The surface that the binder covers on ImmA, a zinc-dependent M78 family peptidase from Pseudoclavibacter, is built from several helical segments, their adjoining loops and a little of one strand. Hydrophobic side chains lie there among charged lysines and glutamates. The binder is a nanobody, whose three variable loops, CDR1, CDR2 and CDR3, rest on a conserved framework.

Target sequence: MYDPYEHAQKLGLKIEEARIRTANALLIPEKNLILVRPKLPAVHRRATIAHEIVHFEKMDVGRAPWQEDRADRIAAKRLILPADVLRAERMYEHPELIARELGVPTKYLHAWRQAA

Starting nanobody: QVQLQESGGGLVQAGDSLRLSCAASGRTDSINSMGWFRQAPGKEREFVAGIIWSTGITHYADFVKGRFTISRDNVKNTVYLQMNSLKPEDTAVYYCAARLRLTSSSTPPNSLYWGQGTQVTVSS

Predicted structure:
Amino acid sequence: MYDPYEHAQKLGLKIEEARIRTANALLIPEKNLILVRPKLPAVHRRATIAHEIVHFEKMDVGRAPWQEDRADRIAAKRLILPADVLRAERMYEHPELIARELGVPTKYLHAWRQAA
Amino acid sequence: QVQLQESGGGLVQAGDSLRLSCAASGRTDSINSMGWFRQAPGKEREFVAGIIWSTGITHYADFVKGRFTISRDNVKNTVYLQMNSLKPEDTAVYYCAARLRLTSSSTPPNSLYWGQGTQVTVSS
Repeated sequence: MYDPYEHAQKLGLKIEEARIRTANALLIPEKNLILVRPKLPAVHRRATIAHEIVHFEKMDVGRAPWQEDRADRIAAKRLILPADVLRAERMYEHPELIARELGVPTKYLHAWRQAA
Repeated sequence: QVQLQESGGGLVQAGDSLRLSCAASGRTDSINSMGWFRQAPGKEREFVAGIIWSTGITHYADFVKGRFTISRDNVKNTVYLQMNSLKPEDTAVYYCAARLRLTSSSTPPNSLYWGQGTQVTVSS
């Protein structure tokens, strides 16, 4: 299973909590640092860290819609295994329930399906 | 506070190889990562390859598909892009970019720096 904390460690990225008004996480690439909003539920924390790792790897400067879409797609491919999708789809039809079974926010299921 | 100079661009035929170089000068002791981007006429600048300076970890855009290799020389503060099996679709201006490490203060300036670009043209 993909672990964003382990991946961040291999990249030399630190993860720290901090109050952030506008987002669940903030990448400060000049400090090799991801800030994450406190008390974020585990499913959202895991996904948002995976998303910020992509921005770091791609050297993204801004947050243009196409950069956000790319980060979502790459993160979704890391977070979601095809076999798990097949299993979850046998259990549920509604996307929110499928995504909950997969342990990801629903937008990552949508991103995964568009990339597949 | 870092200057980037690309070289190695040119006109080649499909299937050829080409090696780009990017020499960094100035505050090179502060380099966090370096990379290559490209921009074809009428298109947005897109990521090609990057290398994290401290670890040597490399990353590539999907369209590279093993054809390009980024590497570095820490002594010369130079990054290279070896481009093999070139296609006409690879025609673009290739830009070197560097991100600097923060050395102080929580309100730093934007540290992403760009070279002037080098033209790569691949004819069929």

Residues are numbered sequentially along each chain, not by an antibody scheme. Every structure and every effect on binding described here comes from computation rather than experiment. Each mutant is made from the best design so far and compared with it, beginning with the starting nanobody, which has no reliably modelled position on the target.

## Mutant 1: T55D+I57R

Two neutral CDR2 residues, Thr55 and Ile57, take on opposite charges. Neither has known contacts in the starting design. The pair is predicted to impair binding. The mutant cannot be placed reliably either, so there are no contacts to explain the result.

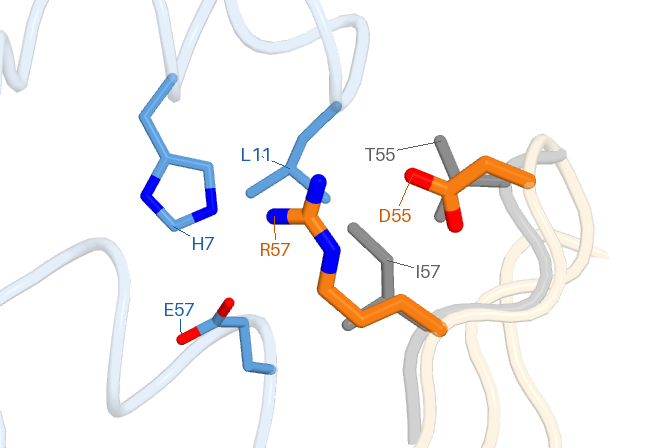
T55D+I57R near target His7, Leu11 and Glu57, with the old binder laid onto the new pose; old side chains are gray, new ones orange and target residues blue. Here and below, any dashes link polar atoms that lie close in one sampled model; the text goes by what most predictions agree on, which may be fewer bonds.

## Mutant 2: G35F

Gly35, at the end of CDR1 and with no established partner, gains a large aromatic side chain. This is predicted to impair binding, and the placement stays uncertain. A glycine site may lack room for a ring, though that is only a guess from general chemistry.

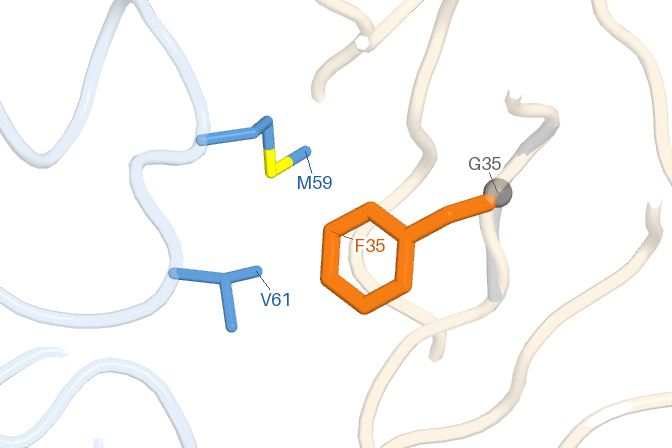
G35F near target Met59 and Val61, with the old binder laid onto the new pose.

## Mutant 3: L102P+N110Y

In CDR3, Leu102 becomes a backbone-constraining proline and Asn110 a bulkier tyrosine. What the original residues touch is unknown. Together the mutations are predicted to impair binding. With no trustworthy model of the complex, the cause remains open, and the starting design stays in place.

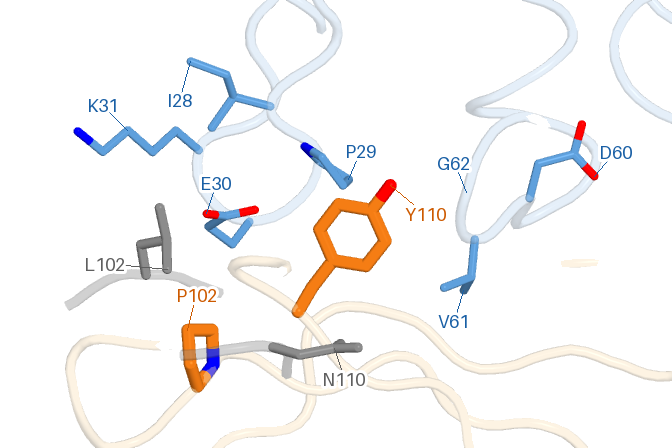
L102P+N110Y beside target Ile28 to Lys31 and Asp60 to Gly62.

## Mutant 4: M34V+L102V

Met34 in CDR1 and Leu102 in CDR3, both without assigned contacts, shrink to valine. The combination is predicted to improve binding, and this becomes the best design so far.

The nanobody now takes a defined position. Its Val34 grazes target Met59, while its Val102 rests against target Glu30, with a hydrogen bond between their backbones. Valine branches close to the main chain and favors extended conformations, which may steady these loops. Neither mutation is tested alone, so the credit cannot be divided.

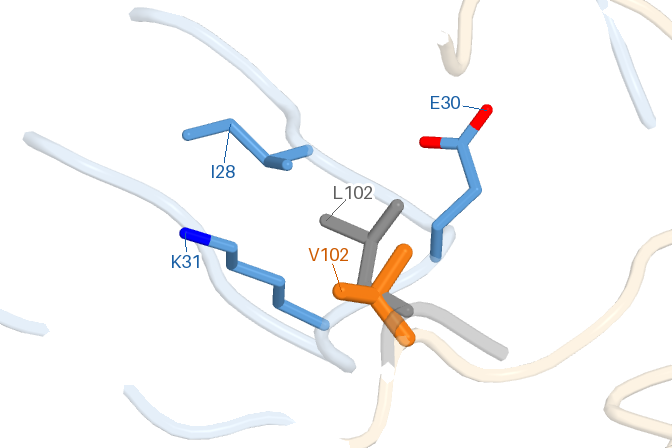
L102V beside target Ile28, Glu30 and Lys31.

## Mutant 5: S33Y

Ser33, a small polar residue in CDR1, lies against target Met59. Replacing it with tyrosine is predicted to impair binding severely. The nanobody no longer has a dependable placement, perhaps because a broad, rigid ring cannot fit where serine sits.

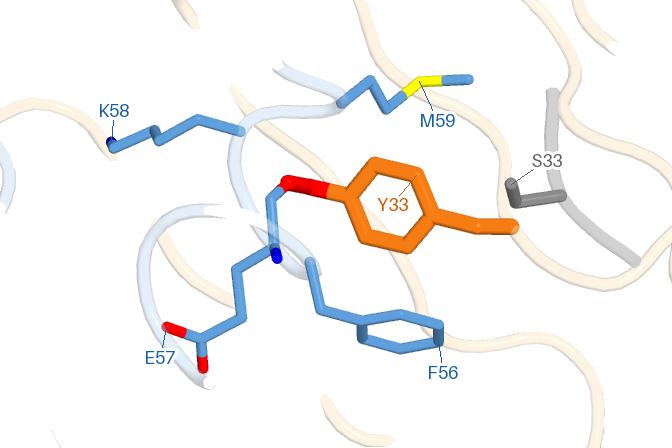
S33Y beside target Phe56, Glu57, Lys58 and Met59.

## Mutant 6: R99D

Arg99 in CDR3 spans two stretches of the target, leaning on Pro29 and Glu30 and hydrogen bonding to the backbone of Asp60. Aspartate here is predicted to impair binding greatly, and the complex becomes uncertain. The likely reason is that aspartate is short, cannot donate that hydrogen bond and brings negative charge toward two acidic residues.

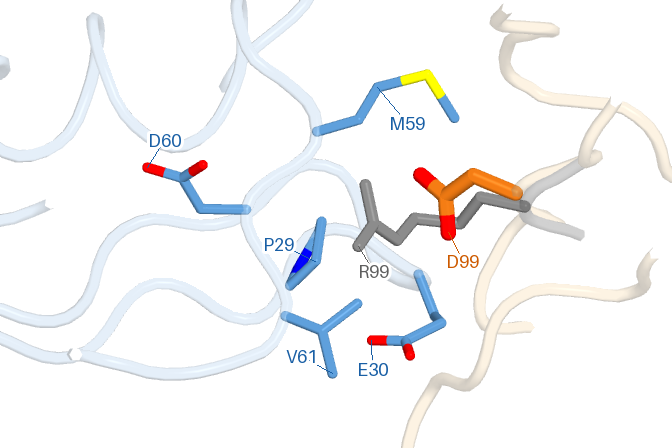
R99D laid onto the earlier pose, near target Pro29, Glu30 and Asp60.

## Mutant 7: V34Y

Val34 in CDR1, which only brushes target Met59, becomes tyrosine. The mutation is predicted to impair binding sharply and leaves no reliable contacts to inspect. This position usually points into a nanobody's core, so a bulky ring could disturb the support for CDR1.

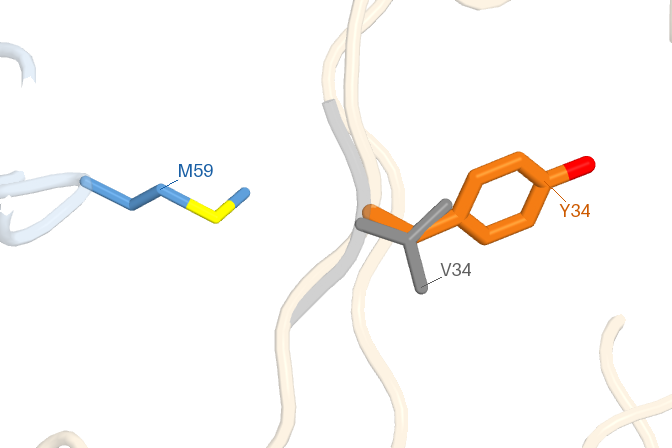
V34Y beside target Met59.

## Mutant 8: P109N

Pro109 in CDR3 makes glancing contact with target Glu30. Exchanging it for asparagine is predicted to impair binding.

Asn109 keeps that light touch, but other binder residues shift. Arg99 trades its packing against target Glu30 for target Met59, and the backbone of Asn110 loses a hydrogen bond to the same glutamate. Proline's rigidity probably helps hold the loop so that other residues can make their contacts.

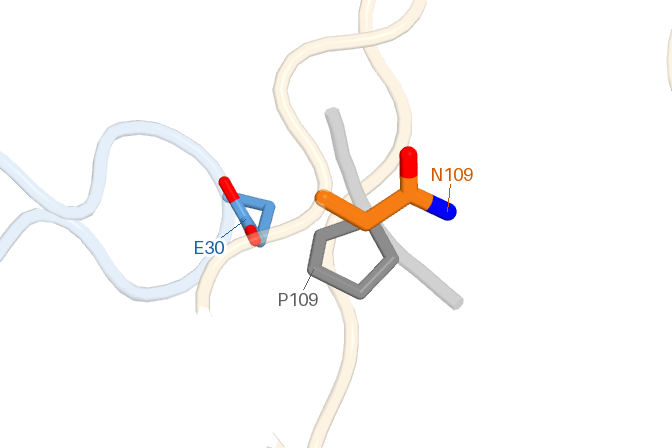
P109N beside target Glu30.

## Mutant 9: P109G+L112Y

Within CDR3, Pro109, at the fringe of target Glu30, becomes glycine, and Leu112, which sits against target Val61, becomes tyrosine. This mutant is predicted to impair binding strongly, and its position on the target is unresolved. Glycine may loosen the loop, tyrosine may spoil a compact hydrophobic contact, or both.

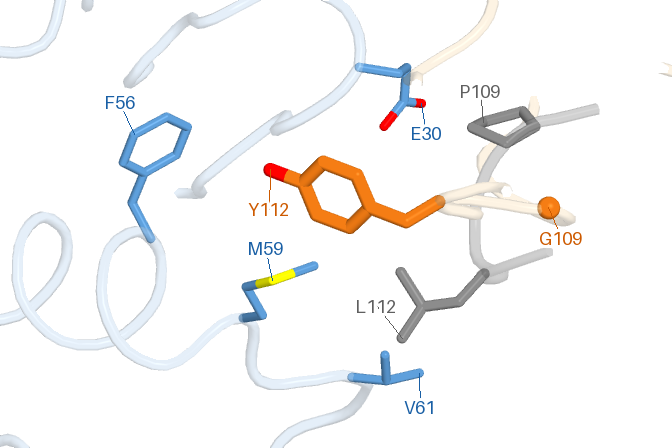
P109G+L112Y with target Glu30, Phe56, Met59 and Val61.

## Mutant 10: V102R+P109R

Arginines replace two CDR3 residues next to target Glu30: Val102, which packs against it and shares a backbone hydrogen bond, and Pro109, which skims it. The pair is predicted to impair binding.

Arg102 keeps the packing without the hydrogen bond, Arg109 hardly reaches the glutamate, and neither forms a salt bridge. Binder Phe37 gains contact with target Met59 as binder Ser33 loses it, and the hydrogen bonds from binder Arg99 and Asn110 to the target disappear. Complementary charge nearby seems not to make up for disturbed loop geometry.

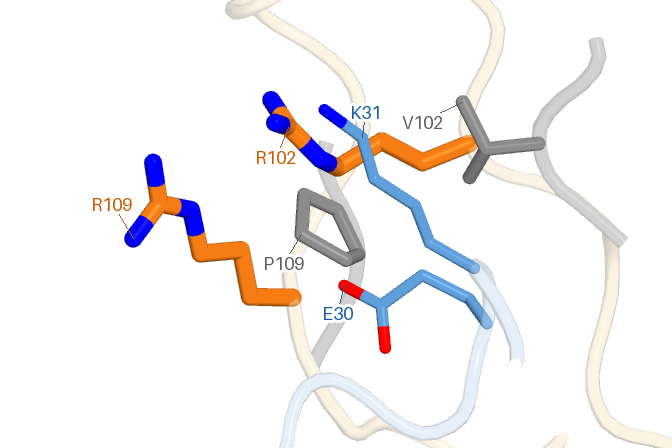
V102R+P109R beside target Glu30 and Lys31.

## Mutant 11: R99K+R101K

Two CDR3 arginines become lysines, keeping their charge. Arg99 links target Pro29 and Glu30 with the Asp60 backbone, whereas Arg101 just reaches target Glu30 and Asn32. The exchange is predicted to impair binding severely, with no credible placement remaining. Arginine's flat tip and multiple hydrogen bond donors probably matter at one or both sites.

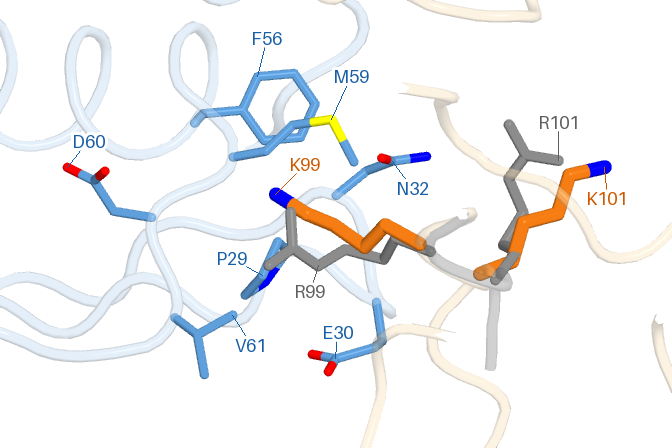
R99K+R101K laid onto the earlier pose, near target Pro29, Glu30, Asn32 and Asp60.

## Mutant 12: N32S+P109R

The binder's Asn32, in CDR1, hydrogen bonds to a target residue that is also Asn32. It becomes serine, while binder Pro109, lightly touching target Glu30, becomes arginine. These mutations are predicted to impair binding greatly, and the new contacts cannot be trusted. Serine may be too short for the hydrogen bond, but losing the proline could also contribute.

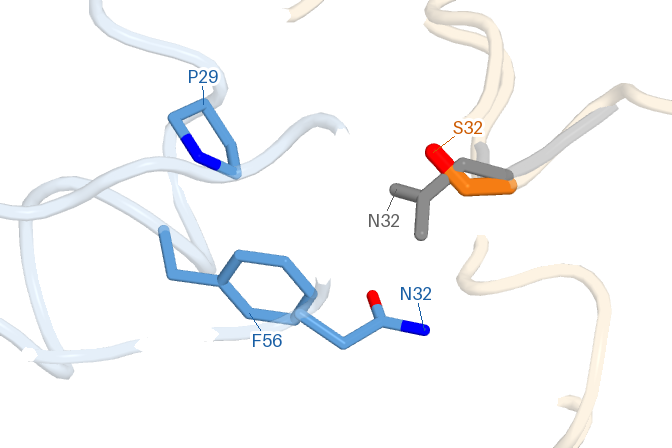
N32S laid onto the earlier pose, near target Pro29, Asn32 and Phe56.

## Mutant 13: T55M

Thr55 in CDR2 rests on Leu11 in a target helix. Methionine, a longer and less polar replacement, is predicted to impair binding. The nanobody's placement becomes doubtful, possibly because a long, flexible side chain fits this spot poorly.

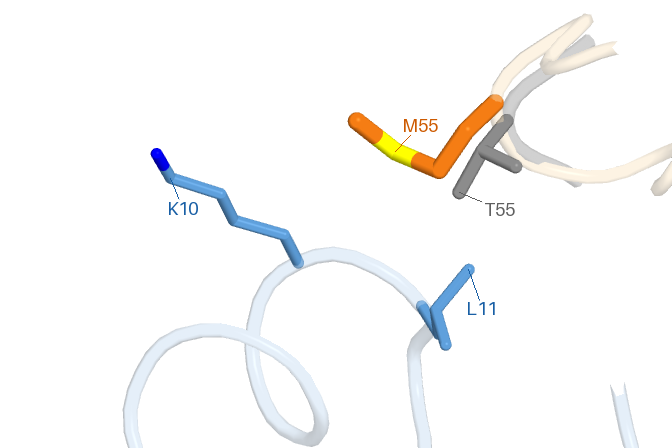
T55M beside target Lys10 and Leu11.

## Mutant 14: T55V

The same binder Thr55, against target Leu11, now becomes valine. This is predicted to improve binding greatly, and T55V joins M34V+L102V in the best design so far.

Val55 still lies against target Leu11. Valine has nearly the shape of threonine, with a methyl in place of the hydroxyl, so it likely keeps the fit while offering the leucine a wholly nonpolar surface. The contrast with methionine suggests that shape matters along with hydrophobicity.

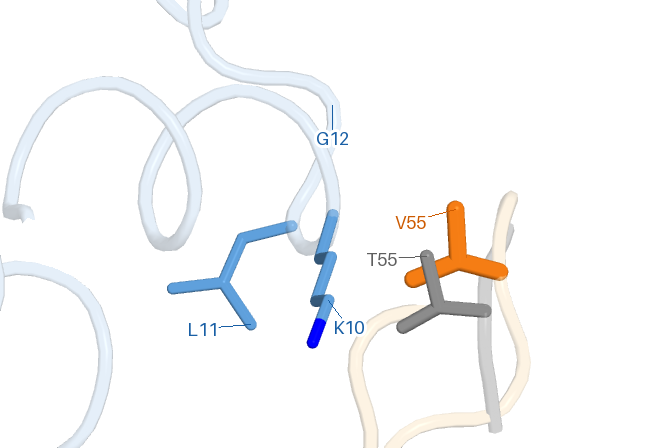
T55V beside target Lys10, Leu11 and Gly12.

## Mutant 15: V55P

Proline replaces the new Val55, the CDR2 partner of target Leu11. The change is predicted to impair binding sharply.

Pro55 only grazes target Lys10 and Leu11. Binder Arg99 loses its bond to the target Asp60 backbone and a salt bridge it makes with target Glu30 in the best design so far, and binder Pro108 leaves target Ile28. New contacts by binder His59, Arg99 and Asn110 do not compensate. Proline probably reshapes CDR2 and shifts the whole interface.

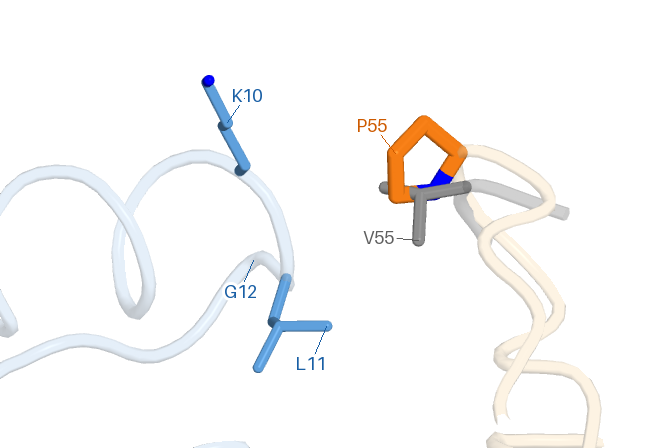
V55P beside target Lys10, Leu11 and Gly12.

## Mutant 16: I52L

Ile52 in CDR2 nestles against target Leu11 and Phe56. Its isomer leucine is predicted to impair binding strongly.

Leu52 makes only faint contact with target Leu11, Asn32 and Phe56. Binder Val55 and Pro108 lose their packing against target Leu11 and Ile28 respectively, and binder Arg99 loses its salt bridge. Since size and hydrophobicity hardly change, the position of the side chain's branch is the likely cause.

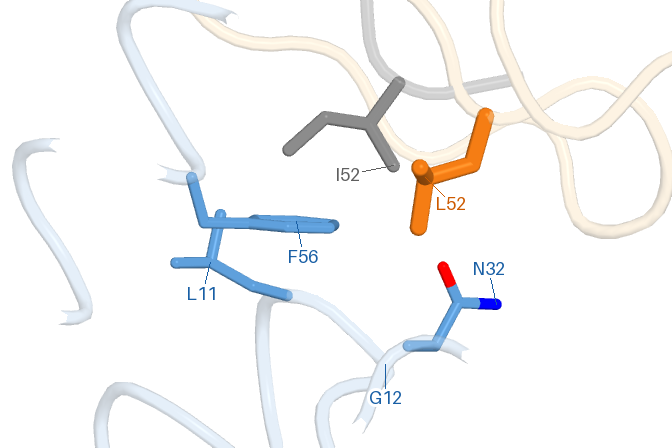
I52L with target Leu11, Gly12, Asn32 and Phe56.

## Mutant 17: R99Y

At this stage Arg99 in CDR3 lies along target Pro29 and Glu30, pairs with the glutamate's charge and hydrogen bonds to the target Asp60 backbone. Tyrosine in its place is predicted to impair binding severely, leaving no well-defined complex. A neutral ring presumably cannot reproduce arginine's combination of charge, flexible reach and hydrogen bonding.

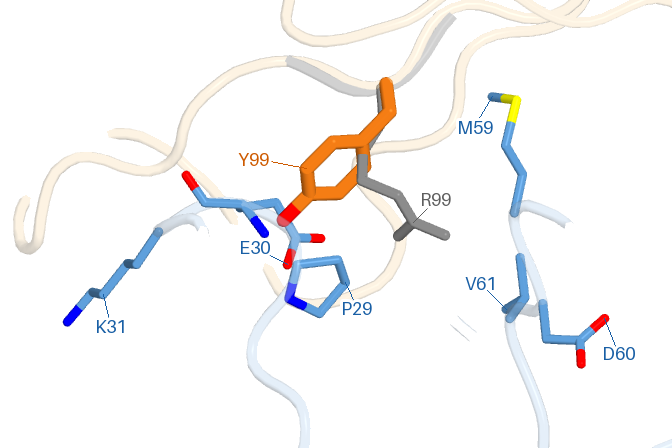
R99Y laid onto the earlier pose, near target Pro29, Glu30 and Asp60.

## Mutant 18: S33Q

Ser33 in CDR1, in contact with target Met59, is lengthened to glutamine. The mutation is predicted to improve binding and is kept.

Gln33 still meets target Met59, and it also packs against target Phe56 and hydrogen bonds to that residue's backbone. Its slim, flexible chain can probably carry an amide to a spot beyond serine's reach, without the bulk of the tyrosine tried earlier.

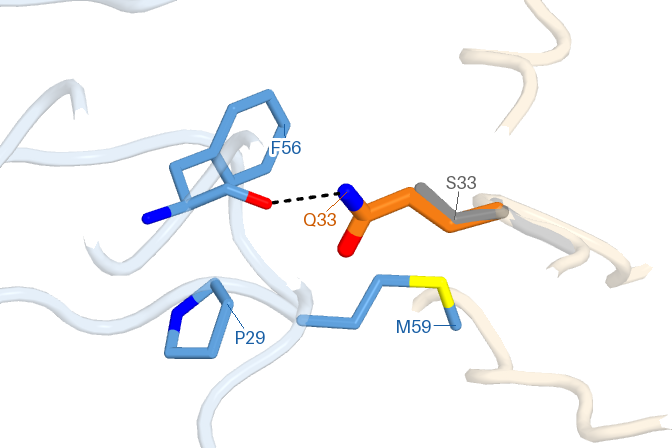
S33Q with target Pro29, Phe56 and Met59.

## The final design

The overall best design carries S33Q+M34V+T55V+L102V. Together these mutations are predicted to improve binding greatly over the start, and the interface is modelled with confidence.

Final nanobody: QVQLQESGGGLVQAGDSLRLSCAASGRTDSINQVGWFRQAPGKEREFVAGIIWSVGITHYADFVKGRFTISRDNVKNTVYLQMNSLKPEDTAVYYCAARLRVTSSSTPPNSLYWGQGTQVTVSS

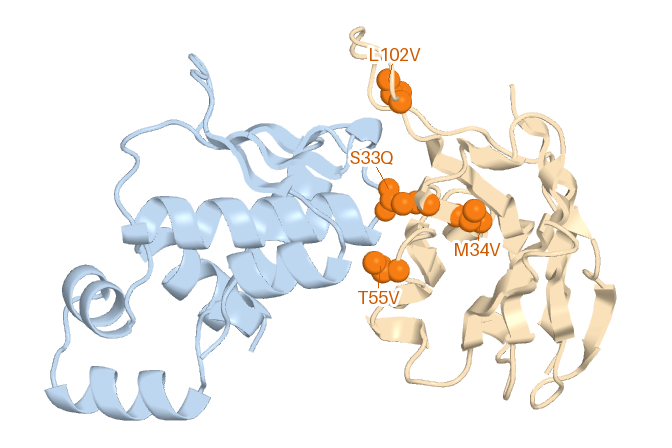
The whole final complex, with the target pale blue, the binder pale orange and the side chains that differ from the start as orange spheres.

## What this target wants from a binder

Around target Leu11, the predictions favor compact, branched hydrophobic residues in CDR2. Binder Ile52, Val55 and Ile57 all meet this leucine, and Ile52 also reaches target Phe56. Shape appears critical, since leucine at 52 and methionine or proline at 55 are disfavored.

Around target Phe56 and Met59, they favor a slender polar side chain at binder position 33, with glutamine supplying both packing and a hydrogen bond. Next to it, binder Asn32 bonds to target Asn32 and the Pro29 backbone. Binder Phe37, Phe47, His59 and Tyr60 cover target Glu57 to Met59, although no mutant tests those four.

In CDR3, the predictions favor arginine at 99, bridging target Pro29 and Glu30 to the Asp60 backbone. The preferred loop also has Val102 pairing backbones with target Glu30, Asn110 and Leu112 against target Val61, and Pro109 as a probable brace. The predictions argue against aromatic residues at binder positions 33 to 35, against replacing Arg99 or Pro109, and against adding arginines merely because a target glutamate is near.